# Nanobody mutations against a Larkinella lipocalin-like protein

Target, a lipocalin-like protein from Larkinella: MKKVLLFLFVLIAFAACKKDNNDPQPDEKPVATPAEKVAGTYKLSSFHFIEGANEVELPTLPLVEGGKTVASGTAKMTKKSDGKVGLDLSLFIEGEGNVSLLEDQVIEVREVGSNFGLYVDGQRIGDADGGFIIFNISEKDPDTGEELKLAFNAKK

Starting nanobody (VHH): QVQLQESGGGLVQAGGSLRLSCATSTHISDLKGIAWFRQAPGKEREFVAVLKLLNDTADYANSVKNRFTISRDNAKNTVYLQMNSLKPEDTAVYYCAALKNVLGYRKTSGYGNWGQGTQVTVSS

The site lay mostly on target strands, where hydrophobic residues (F49, L101, L102, I137, L150) sat among acidic ones (E51, E103, D121, D141). The binder's CDR3 covered the hydrophobic patch and hydrogen-bonded to the backbone of target L101 and E103. CDR2 met target E51 and N54, and CDR1 touched target S100.

All structures and effects on binding here are a model's predictions, not measurements. Each mutant was made from the best design so far, called the parent. Numbering is sequential along each chain and follows no antibody scheme.

## K100M, Y105L, R106L

On this prediction, K to M at position 100, Y to L at 105 and R to L at 106 would make binding much weaker. In the parent's CDR3, K100 rested against target E103, Y105 grazed target E51 and R106 had no stable partner. The mutant could not be placed reliably. Removing two positive charges near an acidic surface may have contributed.

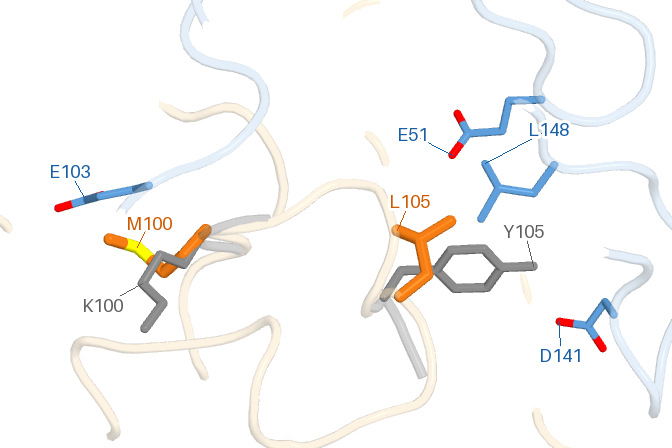
K to M at 100 and Y to L at 105, overlaid on the parent's pose near target E51 and E103, with old side chains gray, new ones orange and target residues blue. In every panel, a dashed line is a polar contact in that particular model; the text counts only contacts that most of the models share.

## N55D, N101G, Y105L

Per the model, N to D at position 55, N to G at 101 and Y to L at 105 probably impaired recognition severely. Binder N55 had hydrogen-bonded to target E51, and binder N101 to the backbone of target E103. No dependable pose emerged, but aspartate could have repelled E51, and glycine could have loosened CDR3.

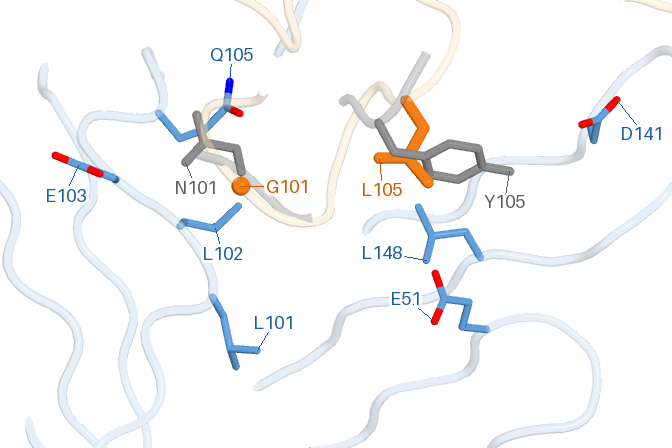
N to G at 101 and Y to L at 105, with target E51, L102 and E103.

## N55K, D59N, N101V

N to K at position 55, D to N at 59 and N to V at 101 gave what the model judged probably a far worse binder. Its pose was uncertain. The charge changes looked compatible with nearby target E51 and D141, but valine cannot form asparagine's side-chain hydrogen bonds, a possible cost beside target E103.

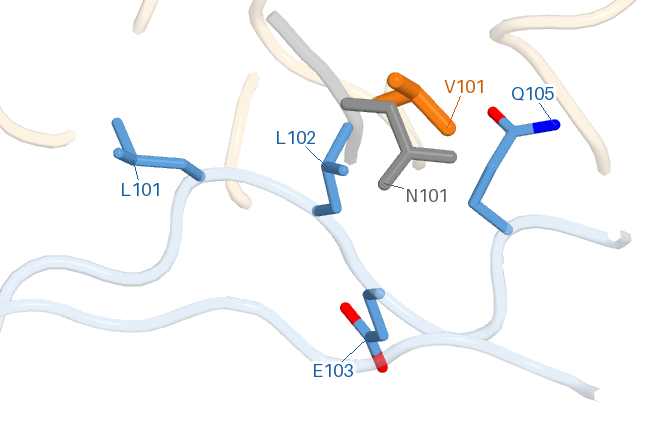
N to V at 101, with target L102, E103 and Q105.

## N55F, L103I

Here N to F at position 55 and L to I at 103 raised predicted binding greatly. In CDR2, F55 gave up the hydrogen bond to target E51 and lay against target F49, E51, N54 and V56, while binder L54 also reached F49. In CDR3, I103 kept target L102 and L150 and exchanged I137 for Q105 and L148. Binder K32 and N101 gained hydrogen bonds to target S100 and Q105, respectively.

Burying more nonpolar surface plausibly helped, although neither mutation was tested alone. This mutant became the parent.

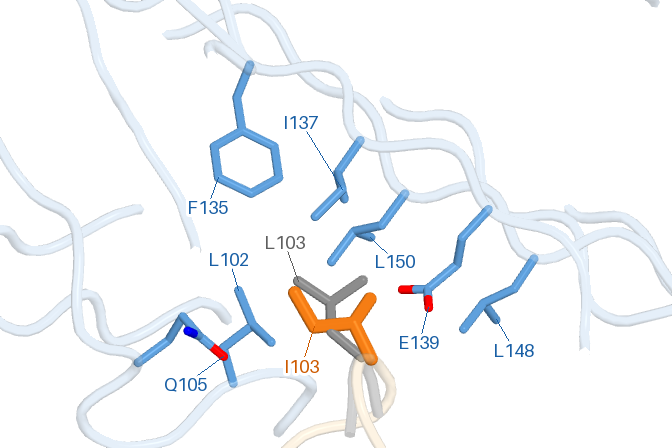
L to I at 103, with target L102, Q105, L148 and L150.

## I34V, I103S

I to V at position 34 with I to S at 103, compared with the parent, was predicted to enhance affinity. Binder position 34, in CDR1, had no stable target contact before or after. The smaller S103 kept target L150 and picked up I137, but lost L102, Q105 and L148. These contacts did not explain the gain. Both mutations were carried forward.

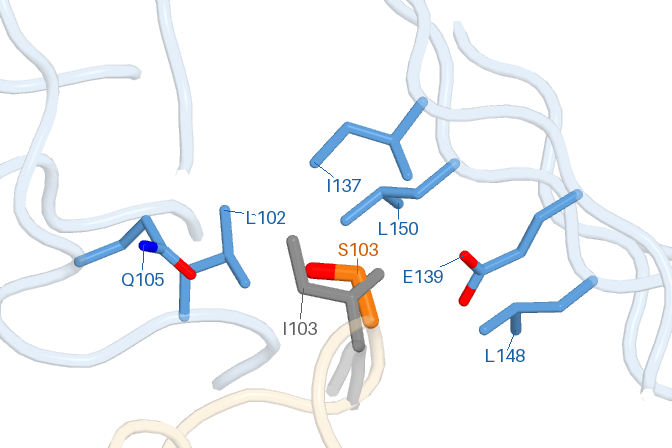
I to S at 103, with target I137 and L150.

## D59N, K100E, V102L

On this prediction, D to N at position 59, K to E at 100 and V to L at 102 would weaken binding sharply. Binder K100 and V102 had paired backbone to backbone with target E103 and L101, and V102 also touched target F49. With no reliable pose, repulsion from E103 and crowding by leucine remained conjectures.

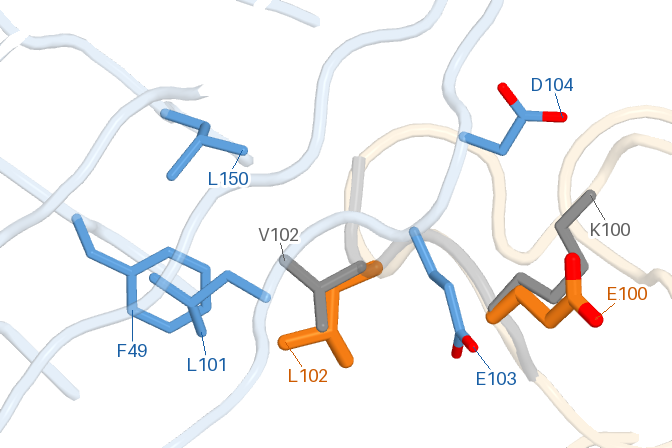
V to L at 102 and K to E at 100, with target F49, L101 and E103.

## K100R, N101T, K107Y

Per the model, K to R at position 100, N to T at 101 and K to Y at 107 probably impaired recognition. Binder R100 added hydrogen bonds to the backbone of target E103 and D104. However, T101 lost those to target E103 and Q105, and Y107 gave up the salt bridge to target D121. The losses apparently outweighed the additions.

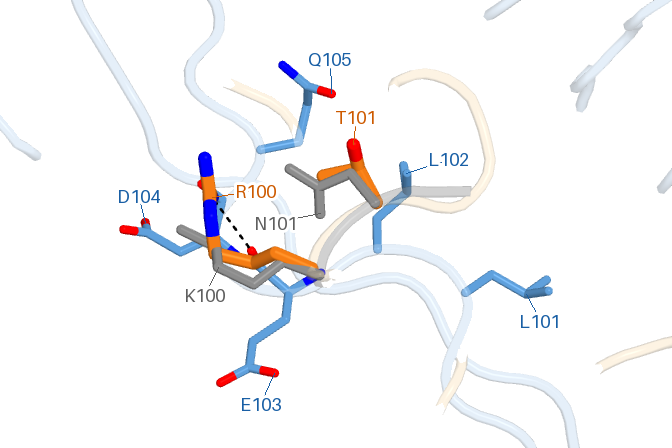
K to R at 100 and N to T at 101, with target E103, D104 and Q105.

## L99T, S103I

L to T at position 99 with S to I at 103 was modelled as a probably neutral change. Binder position 99 had no stable partner either way. I103 added target L102, Q105 and L148, and binder K52 and K100 gained salt bridges, while K32 lost its packing against target L101. The extra contacts brought no clear benefit, and the parent stayed.

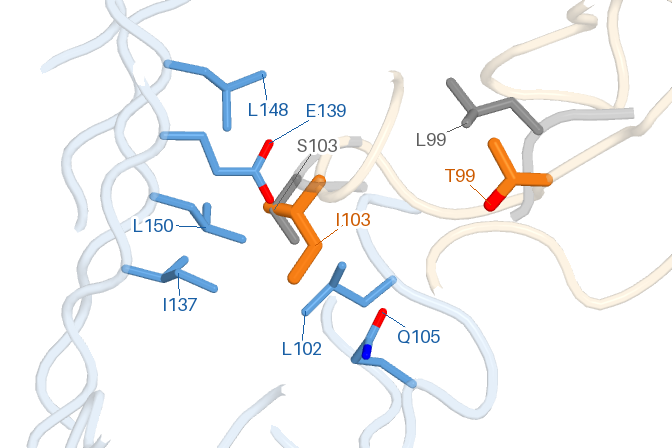
S to I at 103 and L to T at 99, with target L102, I137 and L150.

## F55R, S103R

Here F to R at position 55 and S to R at 103 lowered computed binding steeply. Binder R55 kept only target N54, and binder L54 also left target F49. R103 formed a salt bridge with target E139 and a hydrogen bond with Q105, but lost L150. The new polar contacts seemingly could not replace the hydrophobic packing.

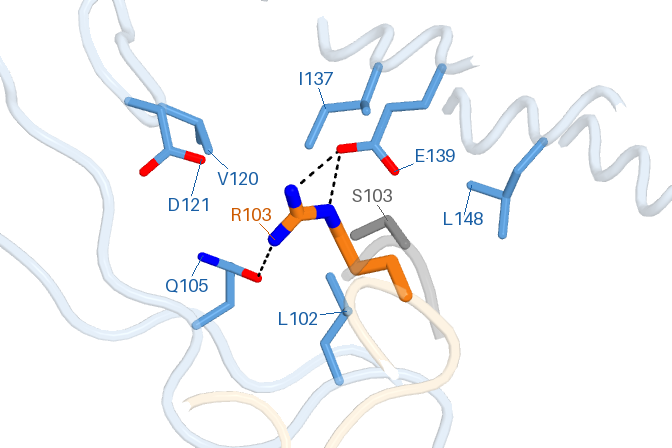
S to R at 103, with target Q105, I137 and E139.

## K32R, L99T

K to R at position 32 with L to T at 99 was predicted to roughly preserve the parent's affinity. Binder K32 had engaged target S100, L101 and E103, whereas R32 only hydrogen-bonded to the S100 backbone. Binder K100 took over the salt bridge to E103, and S109 replaced K107 as the partner of target D121. These exchanges may have cancelled out, and the parent was kept.

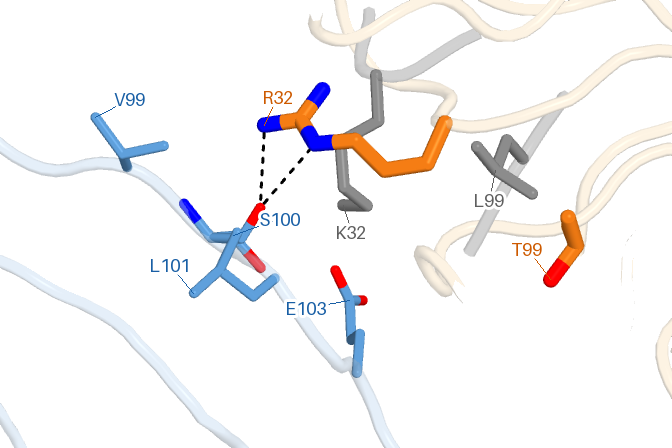
K to R at 32 and L to T at 99, with target S100, L101 and E103.

## L54F, D59L, V102H

On this prediction, L to F at position 54, D to L at 59 and V to H at 102 would make binding far weaker. Binder F54 extended from target F49 to V56 and V99, and L59 removed a negative charge near target D141. H102, however, lost the backbone hydrogen bond to target L101. Disturbed pairing and a polar ring on the hydrophobic patch were plausible causes.

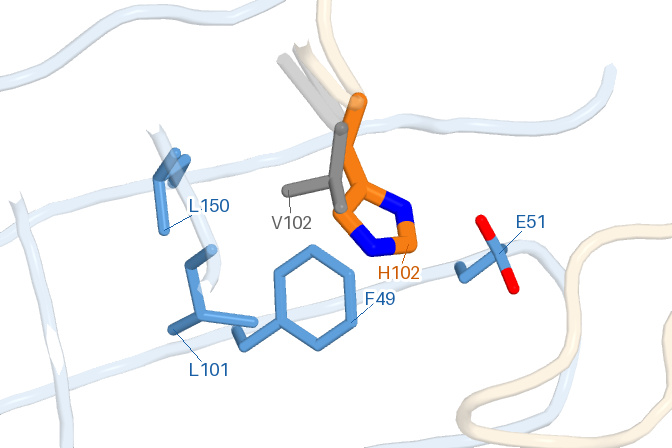
V to H at 102, with target F49 and L101.

## K52Y, Y105R

Per the model, K to Y at position 52 and Y to R at 105 probably impaired recognition badly. Binder Y52 still lay against target E51. R105 formed a salt bridge with E51 but abandoned target D141 and L148. Binder L54 and F55 lost contact with target F49 and E51, respectively, suggesting that CDR2 had been unsettled.

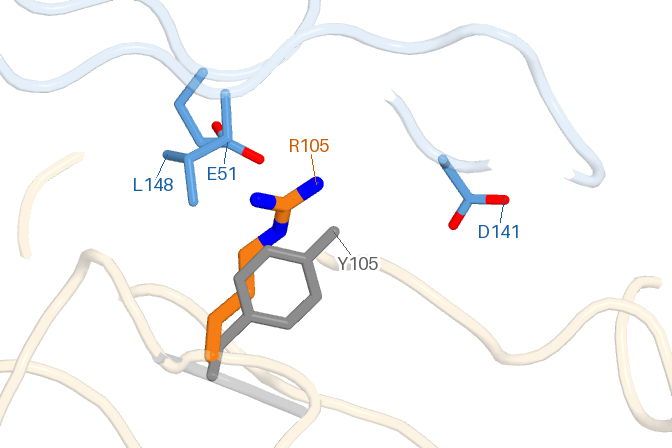
Y to R at 105, with target E51, D141 and L148.

## K32R, L99T, S103I

K to R at position 32, L to T at 99 and S to I at 103 probably made a better binder, by the model's estimate. R32 hydrogen-bonded to the backbone of target S100, T99 had no stable contact, and I103 covered target L102, Q105, I137 and L150. Binder K100 gained a salt bridge to target E103, and S109 a hydrogen bond to target D121.

Both earlier pairings with T99 had been neutral, so the benefit seemed to depend on the combination. This mutant became the parent.

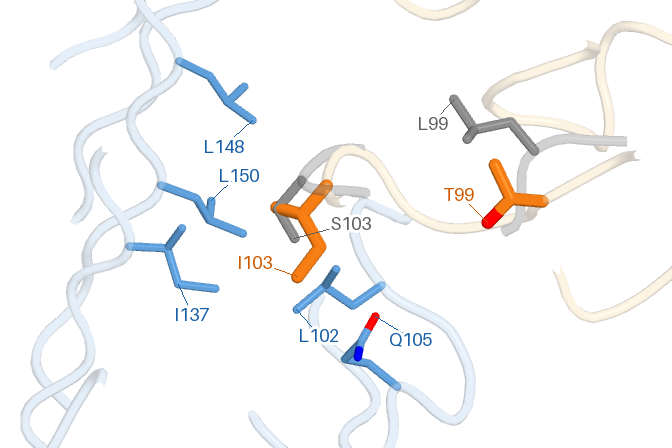
S to I at 103 and L to T at 99, with target L102, Q105, I137 and L150.

## V102Y, I103V

Here V to Y at position 102 and I to V at 103 cut predicted binding heavily. Binder Y102 kept the backbone bond to target L101, but its packing shifted from L101 toward E51 and L148. V103 touched only target I137. Backbone pairing apparently did not suffice without well-fitted side chains.

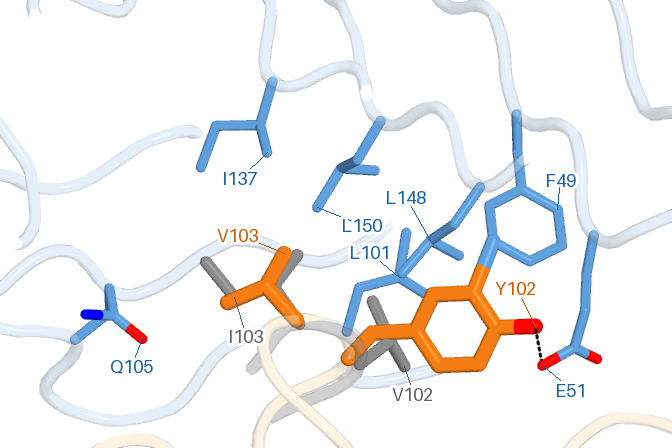
V to Y at 102 and I to V at 103, with target F49, L101 and I137.

## K52F, L54V, K107I

K to F at position 52, L to V at 54 and K to I at 107, compared with the parent, were predicted to reduce affinity greatly. Binder K52 had formed a salt bridge with target E146, L54 had touched target F49, and K107 had only brushed target D121. The model found no trustworthy pose, so lost charge and reduced packing were only possible explanations.

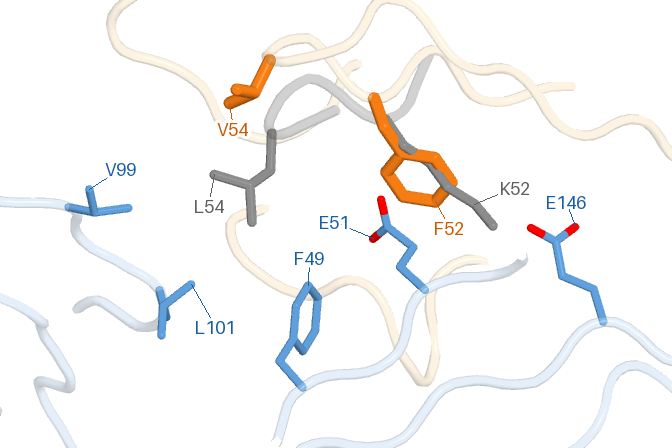
L to V at 54 and K to F at 52, overlaid on the parent's pose near target F49, E51 and E146.

## R32G, F55Y, R106T

On this prediction, R to G at position 32, F to Y at 55 and R to T at 106 would make binding weaker. Binder Y55 kept phenylalanine's partners. G32 lost the hydrogen bond to target S100, and T106 lost salt bridges to target D141 and D143. The missing arginines were the likelier cause, though neither was isolated.

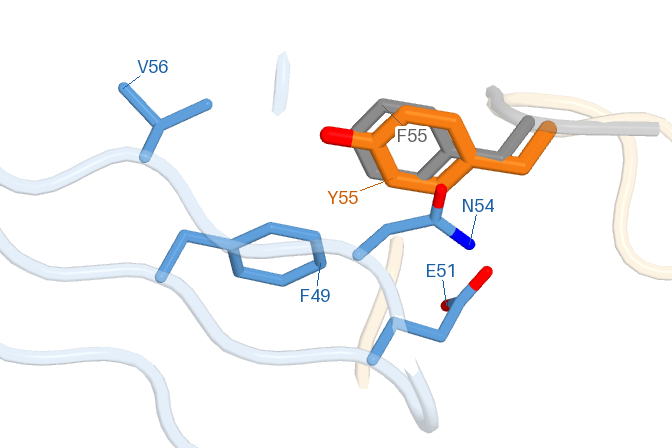
F to Y at 55, with target F49, E51 and N54.

## K52Y, L54V, I103N

Per the model, K to Y at position 52, L to V at 54 and I to N at 103 probably impaired recognition greatly. Binder Y52 lost the salt bridge to target E146, while V54 still reached target F49. N103 traded its packing for a hydrogen bond to target Q105. Since serine had been tolerated there, lost packing seemed a better explanation than polarity alone.

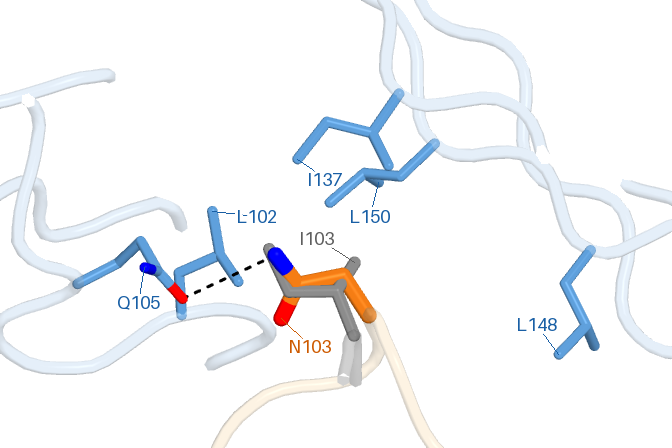
I to N at 103, with target L102, Q105, I137 and L150.

## Final design: K32R, I34V, N55F, L99T, L103I

The best design carried K to R at position 32, I to V at 34, N to F at 55, L to T at 99 and L to I at 103. It was predicted to bind far better than the start, with a confidently modelled interface.

Final sequence: QVQLQESGGGLVQAGGSLRLSCATSTHISDLRGVAWFRQAPGKEREFVAVLKLLFDTADYANSVKNRFTISRDNAKNTVYLQMNSLKPEDTAVYYCAATKNVIGYRKTSGYGNWGQGTQVTVSS

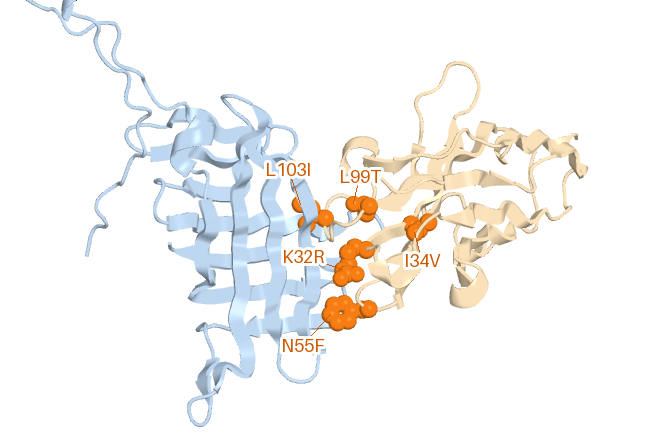
The whole final complex, with the target pale blue, the binder pale orange and side chains that differ from the start as orange spheres.

## What the target wants from a binder

The predictions favored a hydrophobic center with positive charge around it, although mutations always came in groups, so single-position preferences are inferences.

In CDR3, they favored N101 for hydrogen bonds to target E103 and Q105, and a compact V102 against target F49 and L101. Binder position 103 did best with isoleucine alongside R32 and T99, though serine also reached target I137 and L150. In CDR2, L54 and an aromatic residue at 55 covered target F49. Around this center, binder K52, K100 and R106 paired with target E146, E103 and D141/D143, respectively.

The predictions disfavored mutants that removed those positive charges, replaced N101, enlarged V102, or put arginine at 55 and 103. New salt bridges or hydrogen bonds did not rescue designs that gave up packing on the hydrophobic patch.